The target is a type II toxin-antitoxin system RelE/ParE family toxin from Rhodovulum sulfidophilum.

Target sequence: MKIVRTKRYLKDLKRIRATEAEAEAVEQMIATNPEAGDVIQGLRGVRKIRFGLRNKGKSGGGRAIYFLMVNDDVAIMITAYMKKEQSDLTTTQRKAILKMLEDLHDD

Starting nanobody sequence: QVKLQESGGGLVQPGESLTLSCAVSVRGVSPLLMGWYRQAPGKQREMVASILYDGVEIYLDSVKGRFTVSRDNTKNTVKLQMNSLKPEDTAIYYCNAAIFRDGAFGQYWGQGTQVTVSS

Predicted starting complex, target first:
């Protein structure tokens, strides 16, 4: 399976301070497991994988990578966010993901 | 409805080049991903090259450096430039478009175009 990194995803990895090693580990898990990640209700097959906190013992949000499994050969890395206390995307974040996907149809 | 129409296949000798083209007929849409798959007799279909809406390209390892994928978002076309062709590139080549429309994700396939590289 090939992993396609969007420009948005690369920008978001920097914003959440994910290292290349951390991102590659998540991407490898996706590439080797067709059932990787949790399907997000209402986001048309977008899935998420969380990965650990950077600082031990300090209250910090987890980080999550959001991706679309296109088929057995291709997965698209859409975006990444800090998880703020809870697991769910905010309404604003959901709309941003949907708009990103839908803007490919509108022009 | 979505229609994909391929062109540019044919019979060539090893070392020669071909350009495949695919027009994606869809209303007001820039597909999320466009690309090319191939299937040789007795083998599974495999992704050859794909290009994301933002220009990111991905290739099958065995074609890197020989094949170049490109897209024109104004015309909704995807092209595959195939250089230094080898007999092992012989296959039916299929255009593929991954389209997110009306809140639903779908894949669409062309009919295929034969590429034959004969020794």
């Amino acid at each position: 399976m090939k992993i396609v990194r969007t420009k948005r995803y690369l920008k978001d990895l920097k914003r959440i301070r994910a290292t290349e090693a951390e991102a590659e580990a998540v991407e490898q898990m996706i590439a080797t497991n067709p059932e990787a990640g949790d399907v997000i209700q209402g986001l048309r097959g977008v899935r998420k994988i969380r990965f650990g906190l950077r600082n031990k013992g300090k209250s910090g949000g987890g980080r999550a990578i959001y991706f679309l499994m296109v088929n057995d050969d291709v997965a698209i890395m859409i975006t990444a966010y800090m998880k703020k206390e809870q697991s769910d995307l905010t309404t604003t974040q959901r709309k941003a993901i949907l708009k990103m996907l839908e803007d490919l149809h509108d022009d | 409805q979505v229609k994909l129409q391929e062109s540019g296949g044919g019979l060539v000798q090893p070392g020669e080049s071909l350009t495949l083209s695919c027009a994606v007929s869809v209303r007001g849409v820039s597909p999320l991903l466009m690309g090319w798959y191939r299937q040789a007799p007795g083998k599974q279909r495999e992704m050859v090259a794909s290009i994301l809406y933002d220009g990111v390209e991905i290739y099958l390892d065995s074609v890197k450096g020989r094949f170049t994928v490109s897209r024109d978002n104004t015309k909704n076309t995807v092209k595959l430039q195939m250089n230094s062709l080898k007999p092992e590139d012989t296959a039916i080549y299929y255009c593929n478009a991954a389209i997110f429309r009306d809140g639903a994700f779908g894949q669409y396939w062309g009919q295929g175009t034969q590429v034959t590289v004969s020794s």

All structures here are computed, and every binding outcome is a prediction drawn from them rather than a measurement.

## Round 1: Phe100 to Lys

Binder Phe100 (numbering is sequential along each chain) lies in CDR3 against target Arg44, Leu101 and Glu102. Its swap to Lys is modeled, and it appears to impair binding. The variant has no reliable placement on the target, so its contacts are unknown. Losing an aromatic surface and bringing a positive charge near target Arg44 may both contribute. The starting sequence remains the working design.

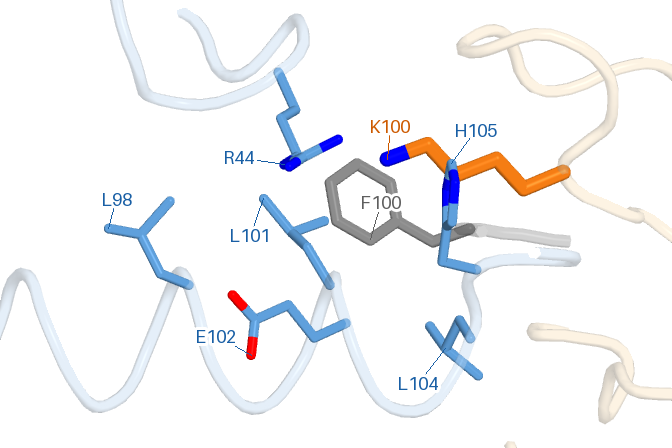
Binder Phe100 (gray) to Lys (orange), with target residues in blue, including Arg44, Leu101 and Glu102. Only one of the repeated predictions is pictured each time, with dashes for its possible hydrogen bonds; the description keeps to bonds found in a majority of the models.

## Round 2: Leu52 to Ser

Ser replaces binder Leu52, a CDR2 residue resting on target Val4, Thr6 and Ile76. For binding, the swap is predicted to be strongly detrimental, and it is dropped. No dependable complex emerges. A small, polar serine probably cannot cover the hydrophobic strand surface that leucine buries.

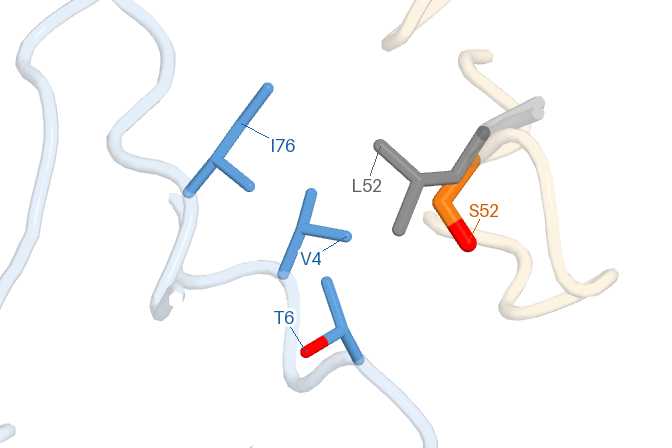
Binder Leu52 to Ser, with target Val4, Thr6 and Ile76.

## Round 3: Ala98 to Met

Binder Ala98, in CDR3, only grazes target Val70. Checked in silico, its swap to Met looks like a downgrade, and Ala stays. The binding geometry becomes uncertain. One reading is that the space beside target Val70 is too small for a long, flexible side chain.

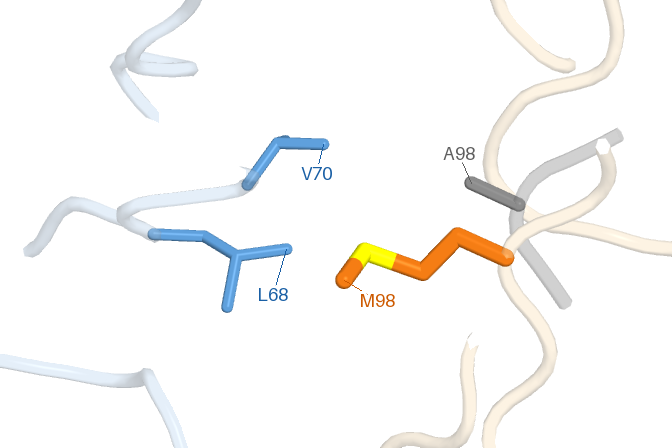
Binder Ala98 to Met, beside target Leu68 and Val70.

## Round 4: Leu52 to Gln

Binder Leu52, which contacts target Val4, Thr6 and Ile76, now becomes Gln. As modeled, the swap appears to impair binding severely, so Leu is retained. The prediction settles on no trustworthy arrangement. Glutamine is much closer to leucine in size than serine is, which suggests that this patch needs nonpolar character and that bulk alone is insufficient.

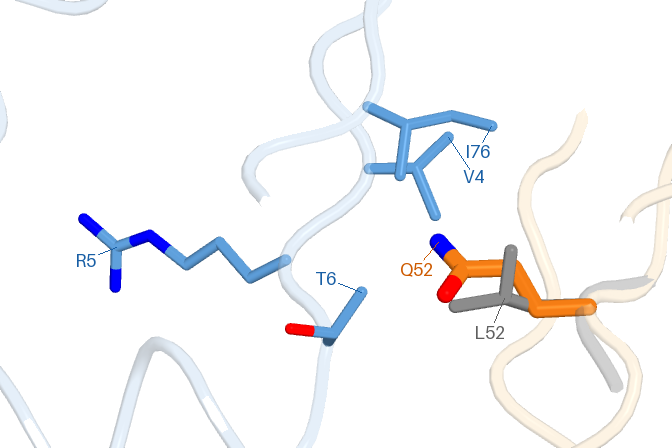
Binder Leu52 to Gln, with the variant laid onto the earlier design's pose beside target Val4, Arg5, Thr6 and Ile76.

## Round 5: Asp54 to Glu

Glu replaces binder Asp54 in CDR2. The aspartate lies against target Lys7, hydrogen bonding to that residue's backbone and also engaging it through its own backbone. For predicted binding, the swap is beneficial, and it enters the working design.

Glu54 keeps the packing and the bond to the Lys7 backbone, and adds contact with target Thr6, although the bond from its own backbone disappears. Elsewhere, binder Ser30 leaves target Leu104, and binder Phe100 and Gly103 disengage from target Arg44. The extra methylene plausibly improves the fit while keeping a negative charge near the lysine.

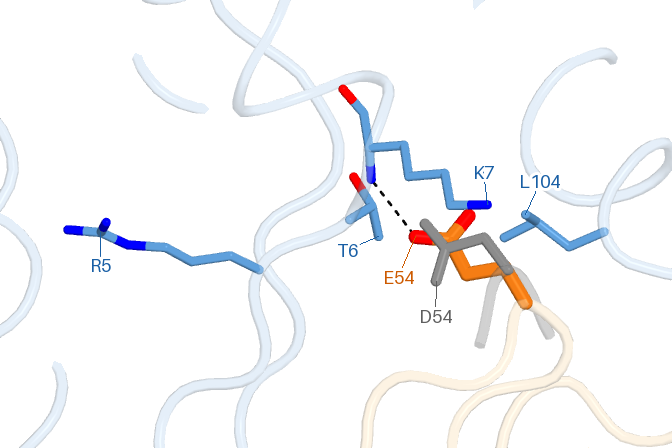
Binder Asp54 to Glu, with target Arg5, Thr6, Lys7 and Leu104.

## Round 6: Leu32 to Pro

Binder Leu32, in CDR1, sits against target Ile76 and Leu104. In silico, its swap to Pro looks like a major downgrade and is discarded. No bound arrangement is predicted with confidence. Proline reaches less far than leucine and restricts the backbone, so it may both uncover the hydrophobic patch and distort the loop.

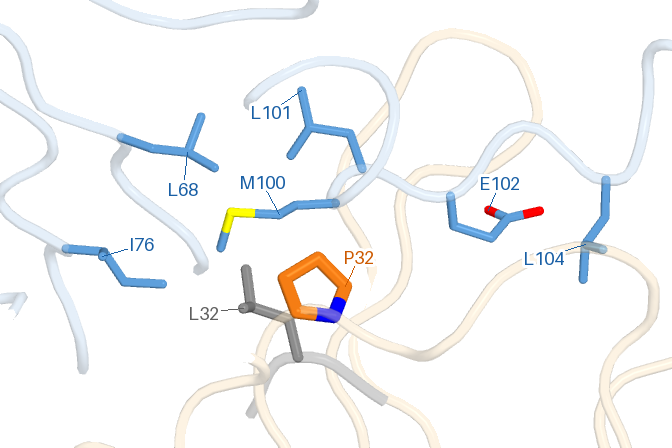
Binder Leu32 to Pro, with target residues including Leu68, Ile76 and Leu104.

## Round 7: Val56 to Asn

Asn replaces binder Val56, a CDR2 residue touching target Val4. The modeled swap appears to leave binding essentially unaffected, and the working design keeps Val. Asn56 gives up the Val4 contact and hydrogen bonds to the backbone of target Arg5. The two interactions may be of similar worth.

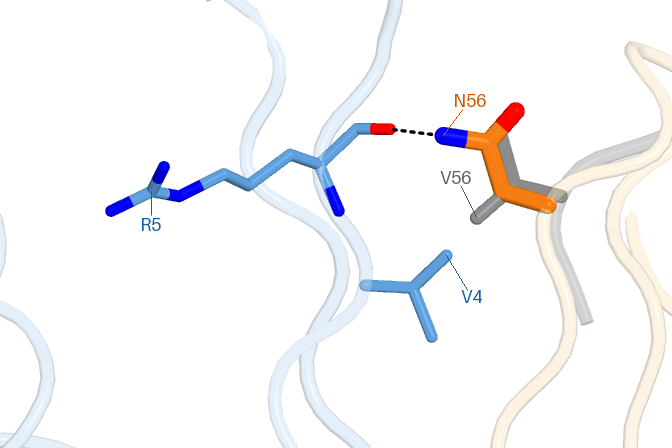
Binder Val56 to Asn, next to target Val4 and Arg5.

## Round 8: Ile58 to Asn

Binder Ile58, which lies in CDR2 across target Lys2 and Val4, becomes Asn. For binding, this is computed to be highly detrimental, and it is not carried forward.

Asn58 retains only the Val4 contact. In the binder framework, Tyr37 loses target Asn71 and Asp73, and Met47 also loses Asp73. New contacts from binder Val29 and Ser30 to target Leu104, and from binder Val56 to target Lys7, do not compensate. A polar amide likely suits this strand poorly, with effects that spread to the framework.

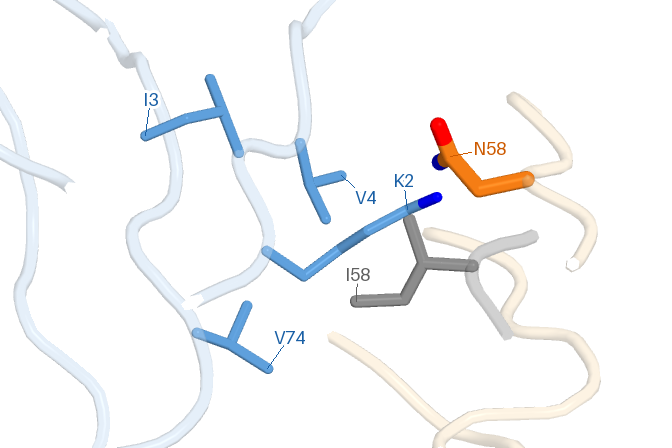
Binder Ile58 to Asn, with target Lys2, Ile3, Val4 and Val74.

## Round 9: Glu54 to Asn

Binder Glu54 contacts target Thr6 and Lys7 and bonds to the Lys7 backbone. Checked computationally, its swap to Asn looks like a step down, so Glu remains.

Asn54 loses these interactions and merely brushes target Asp107. Binder Leu33, Met47 and Leu52 lose target Ile76, Lys2 and Thr6, respectively, while binder Tyr37 gains a hydrogen bond to target Asp73. Taken with the Asp result, this suggests that glutamate's reach matters, and possibly its charge too.

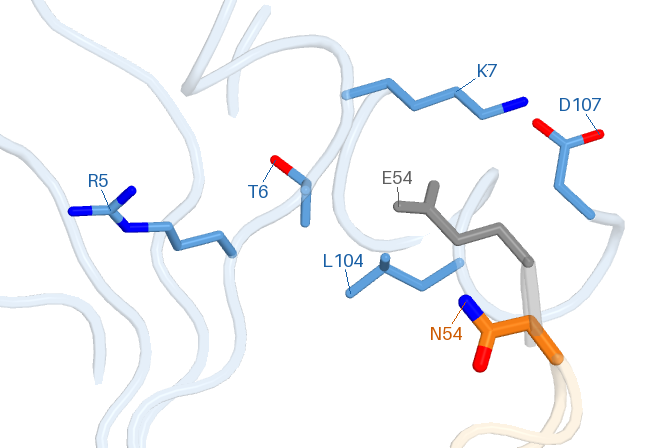
Binder Glu54 to Asn, with target residues including Thr6, Lys7 and Asp107.

## Round 10: Asp102 to Leu

Leu replaces binder Asp102, a CDR3 residue in marginal contact with target Glu102. In the model, the swap appears to weaken binding, and it is set aside.

Leu102 finds no consistent partner. Binder Phe100 regains target Arg44 but loses target Leu98, while binder Leu33 and Leu52 lose target Ile76 and Thr6, respectively. The local contacts do not explain the decline, although a hydrophobic side chain with nothing to bury against may unsettle the loop.

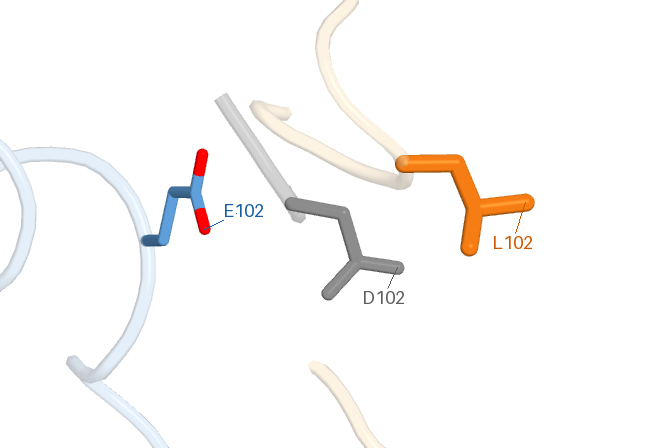
Binder Asp102 to Leu, near target Glu102.

## Round 11: Ile58 to Thr

Binder Ile58, still resting on target Lys2 and Val4, is swapped for Thr. The predicted effect on binding is detrimental, and Ile stays. Thr58 only skims target Lys2, Ile3 and Val4. Threonine shares isoleucine's branching but is shorter and more polar, so both swaps at this position point to a need for nonpolar bulk.

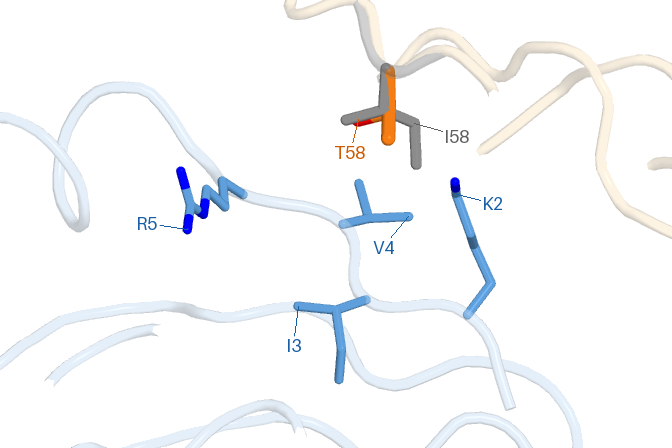
Binder Ile58 to Thr, with the old binder laid onto the new pose beside target Lys2, Ile3, Val4 and Arg5.

## Round 12: Ala98 to Pro

Pro replaces binder Ala98, which makes only slight contact with target Val70. Checked in silico, the swap looks like an upgrade, and it joins Glu54 in the working design.

Pro98 packs against Val70, and the binder shifts on the target. Binder Tyr37 gains a hydrogen bond to target Asp73, the binder Glu54 backbone bonds to target Lys7, and binder Phe100 meets target Arg44 while leaving Leu98. Binder Leu33 and Tyr53 lose target Ile76 and Leu104, respectively. The compact ring may fill a space that cannot hold methionine, and it may also stiffen CDR3.

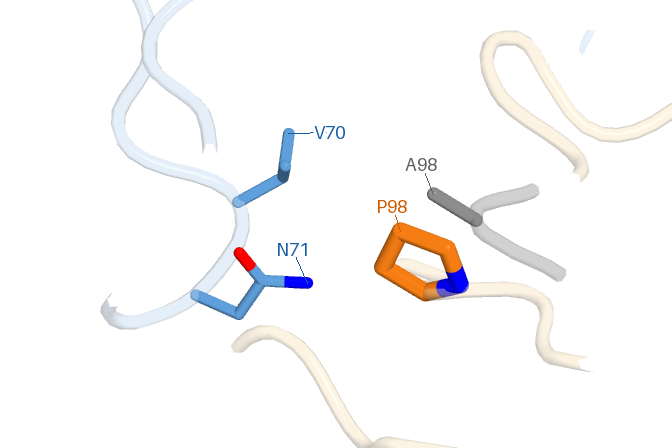
Binder Ala98 to Pro, beside target Val70 and Asn71.

## Round 13: Leu32 to Phe

Binder Leu32, in contact with target Ile76 and Leu104, becomes Phe. When modeled, the swap appears to leave binding about the same, and Leu is kept. Phe32 holds both contacts and adds target Leu68 and Ile78, while binder Ser30 and Tyr53 pick up target Leu104. The broader contact brings no clear predicted benefit, perhaps because leucine already covers the important part of the patch.

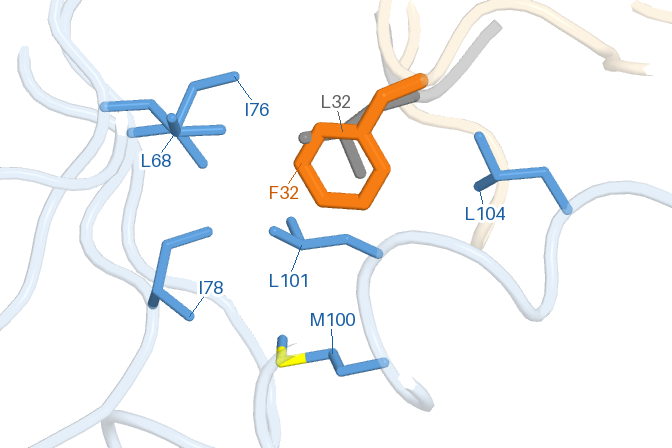
Binder Leu32 to Phe, with target residues including Leu68, Ile76, Ile78 and Leu104.

## Round 14: Ser30 to Asn

Asn replaces binder Ser30, a CDR1 residue lightly touching target Asp103 and Leu104. For binding, the swap is predicted to be neutral, and the working design is unchanged. Asn30 makes similarly faint contact with those residues and with target His105. Neither small polar side chain seems to contribute much here.

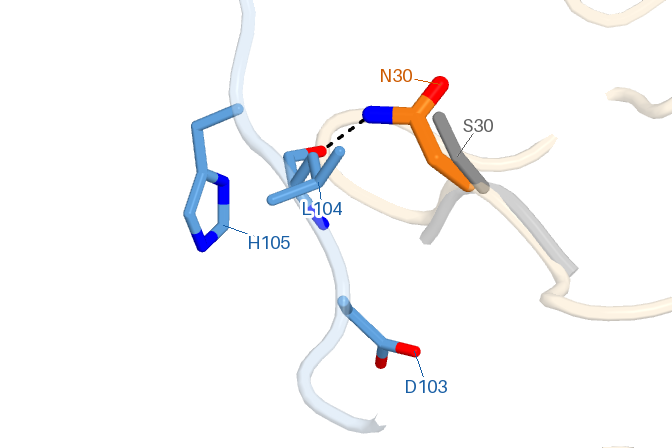
Binder Ser30 to Asn, near target Asp103, Leu104 and His105.

## Round 15: Phe100 to Asp

Binder Phe100 now lies against target Arg44, Gly45 and His105. By computation, its swap to Asp looks like a large downgrade, so Phe remains. Asp100 forms a salt bridge with Arg44, but the ring's packing is gone, as is the bond from the binder Glu54 backbone to target Lys7. Because both Lys and Asp fare poorly, this position probably depends more on a broad nonpolar surface than on charge pairing.

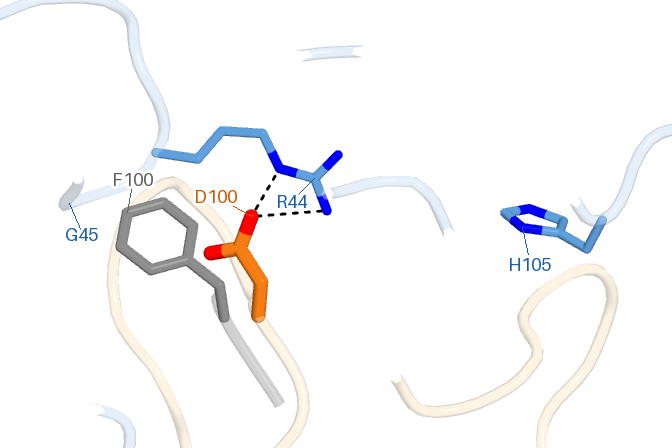
Binder Phe100 to Asp, with target Arg44, Gly45 and His105.

## Round 16: Phe105 to Trp

Trp replaces binder Phe105, a CDR3 residue covering target Leu68 and Val70. The swap is modeled and appears to enhance binding, so it is added to the working design.

Trp105 preserves both contacts and hydrogen bonds to the backbone of target Arg44. Binder Ser30 and Tyr53 gain target His105, while binder Met47 loses target Asp73 and binder Phe100 loses target Gly45. The indole likely helps by supplying a hydrogen bond donor without sacrificing aromatic packing.

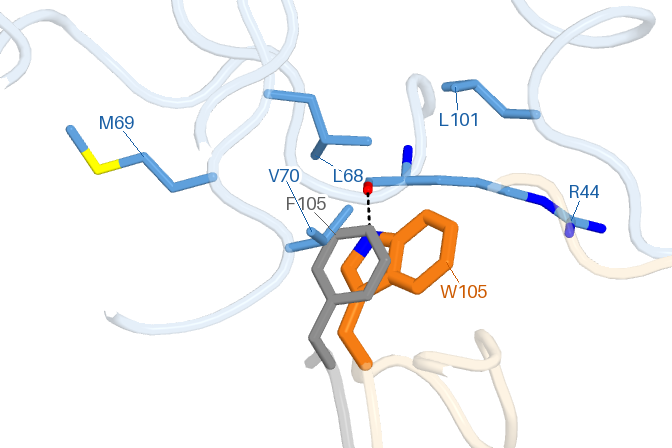
Binder Phe105 to Trp, with target residues including Arg44, Leu68 and Val70.

## Round 17: Leu32 to Phe alongside Trp105

With Trp105 in place, binder Leu32 contacts only target Ile76 and is again swapped for Phe. Checked in silico, this looks like a wash, and Leu stays. Phe32 touches target Leu68, Ile76, Met100 and Leu101, and binder Ile58 gains contact with target Lys2. As before, the site seems to accept a larger hydrophobic residue without rewarding it.

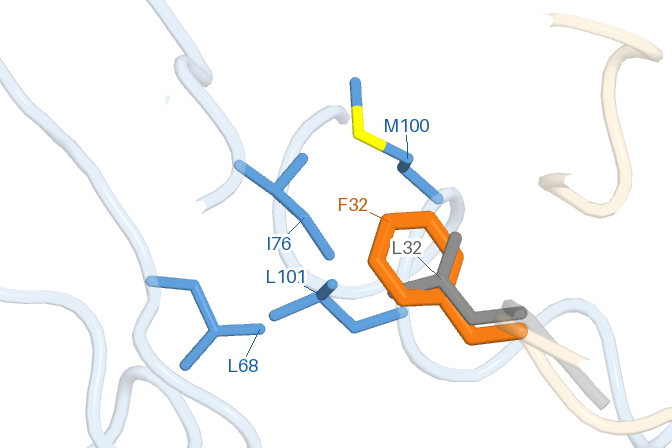
Binder Leu32 to Phe, with target Leu68, Ile76, Met100 and Leu101.

## Final design and interface preferences

The best design overall carries Asp54 to Glu, Ala98 to Pro and Phe105 to Trp. It is predicted to bind far better than the starting nanobody, and its interface is modeled with confidence.

Final nanobody sequence: QVKLQESGGGLVQPGESLTLSCAVSVRGVSPLLMGWYRQAPGKQREMVASILYEGVEIYLDSVKGRFTVSRDNTKNTVKLQMNSLKPEDTAIYYCNAPIFRDGAWGQYWGQGTQVTVSS

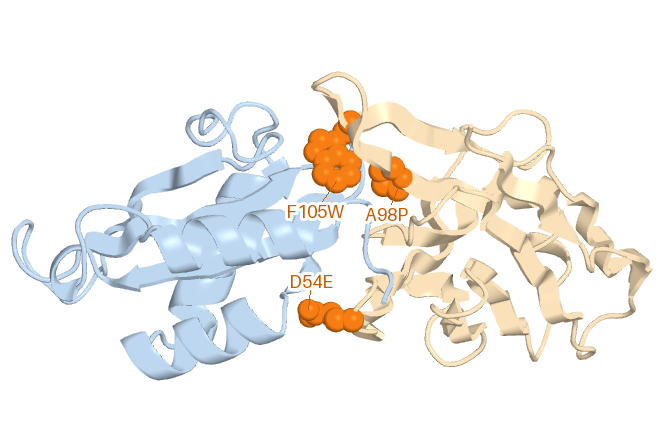
The final complex, with the target pale blue, the binder pale orange and the side chains that differ from the start as orange spheres.

The predictions favor hydrophobic coverage of the target's strands, with binder Leu52 on target Val4 and Ile76, binder Ile58 on target Val4 and Val74, and Leu or Phe at binder position 32 on target Ile76. In CDR3, they favor a compact Pro98 against target Val70, an aromatic Phe100 against target Arg44, and a Trp105 that covers target Leu68 and Val70 while bonding to the Arg44 backbone.

Among the polar contacts, Glu is preferred at binder position 54, where it reaches target Thr6 and Lys7. The final model also pairs binder Tyr37 with target Asn71 and Asp73, binder Asp61 with target Lys2, and binder Gln107 with target Val70 and Asn71, though no swap tests these residues. Binder positions 30 and 56 tolerate Asn without gain.

On the binder, the predictions disfavor polar residues at 52 and 58, Pro at 32, Asn at 54, Met at 98 and Leu at 102. They also disfavor a charge of either sign at 100, even one that forms a salt bridge.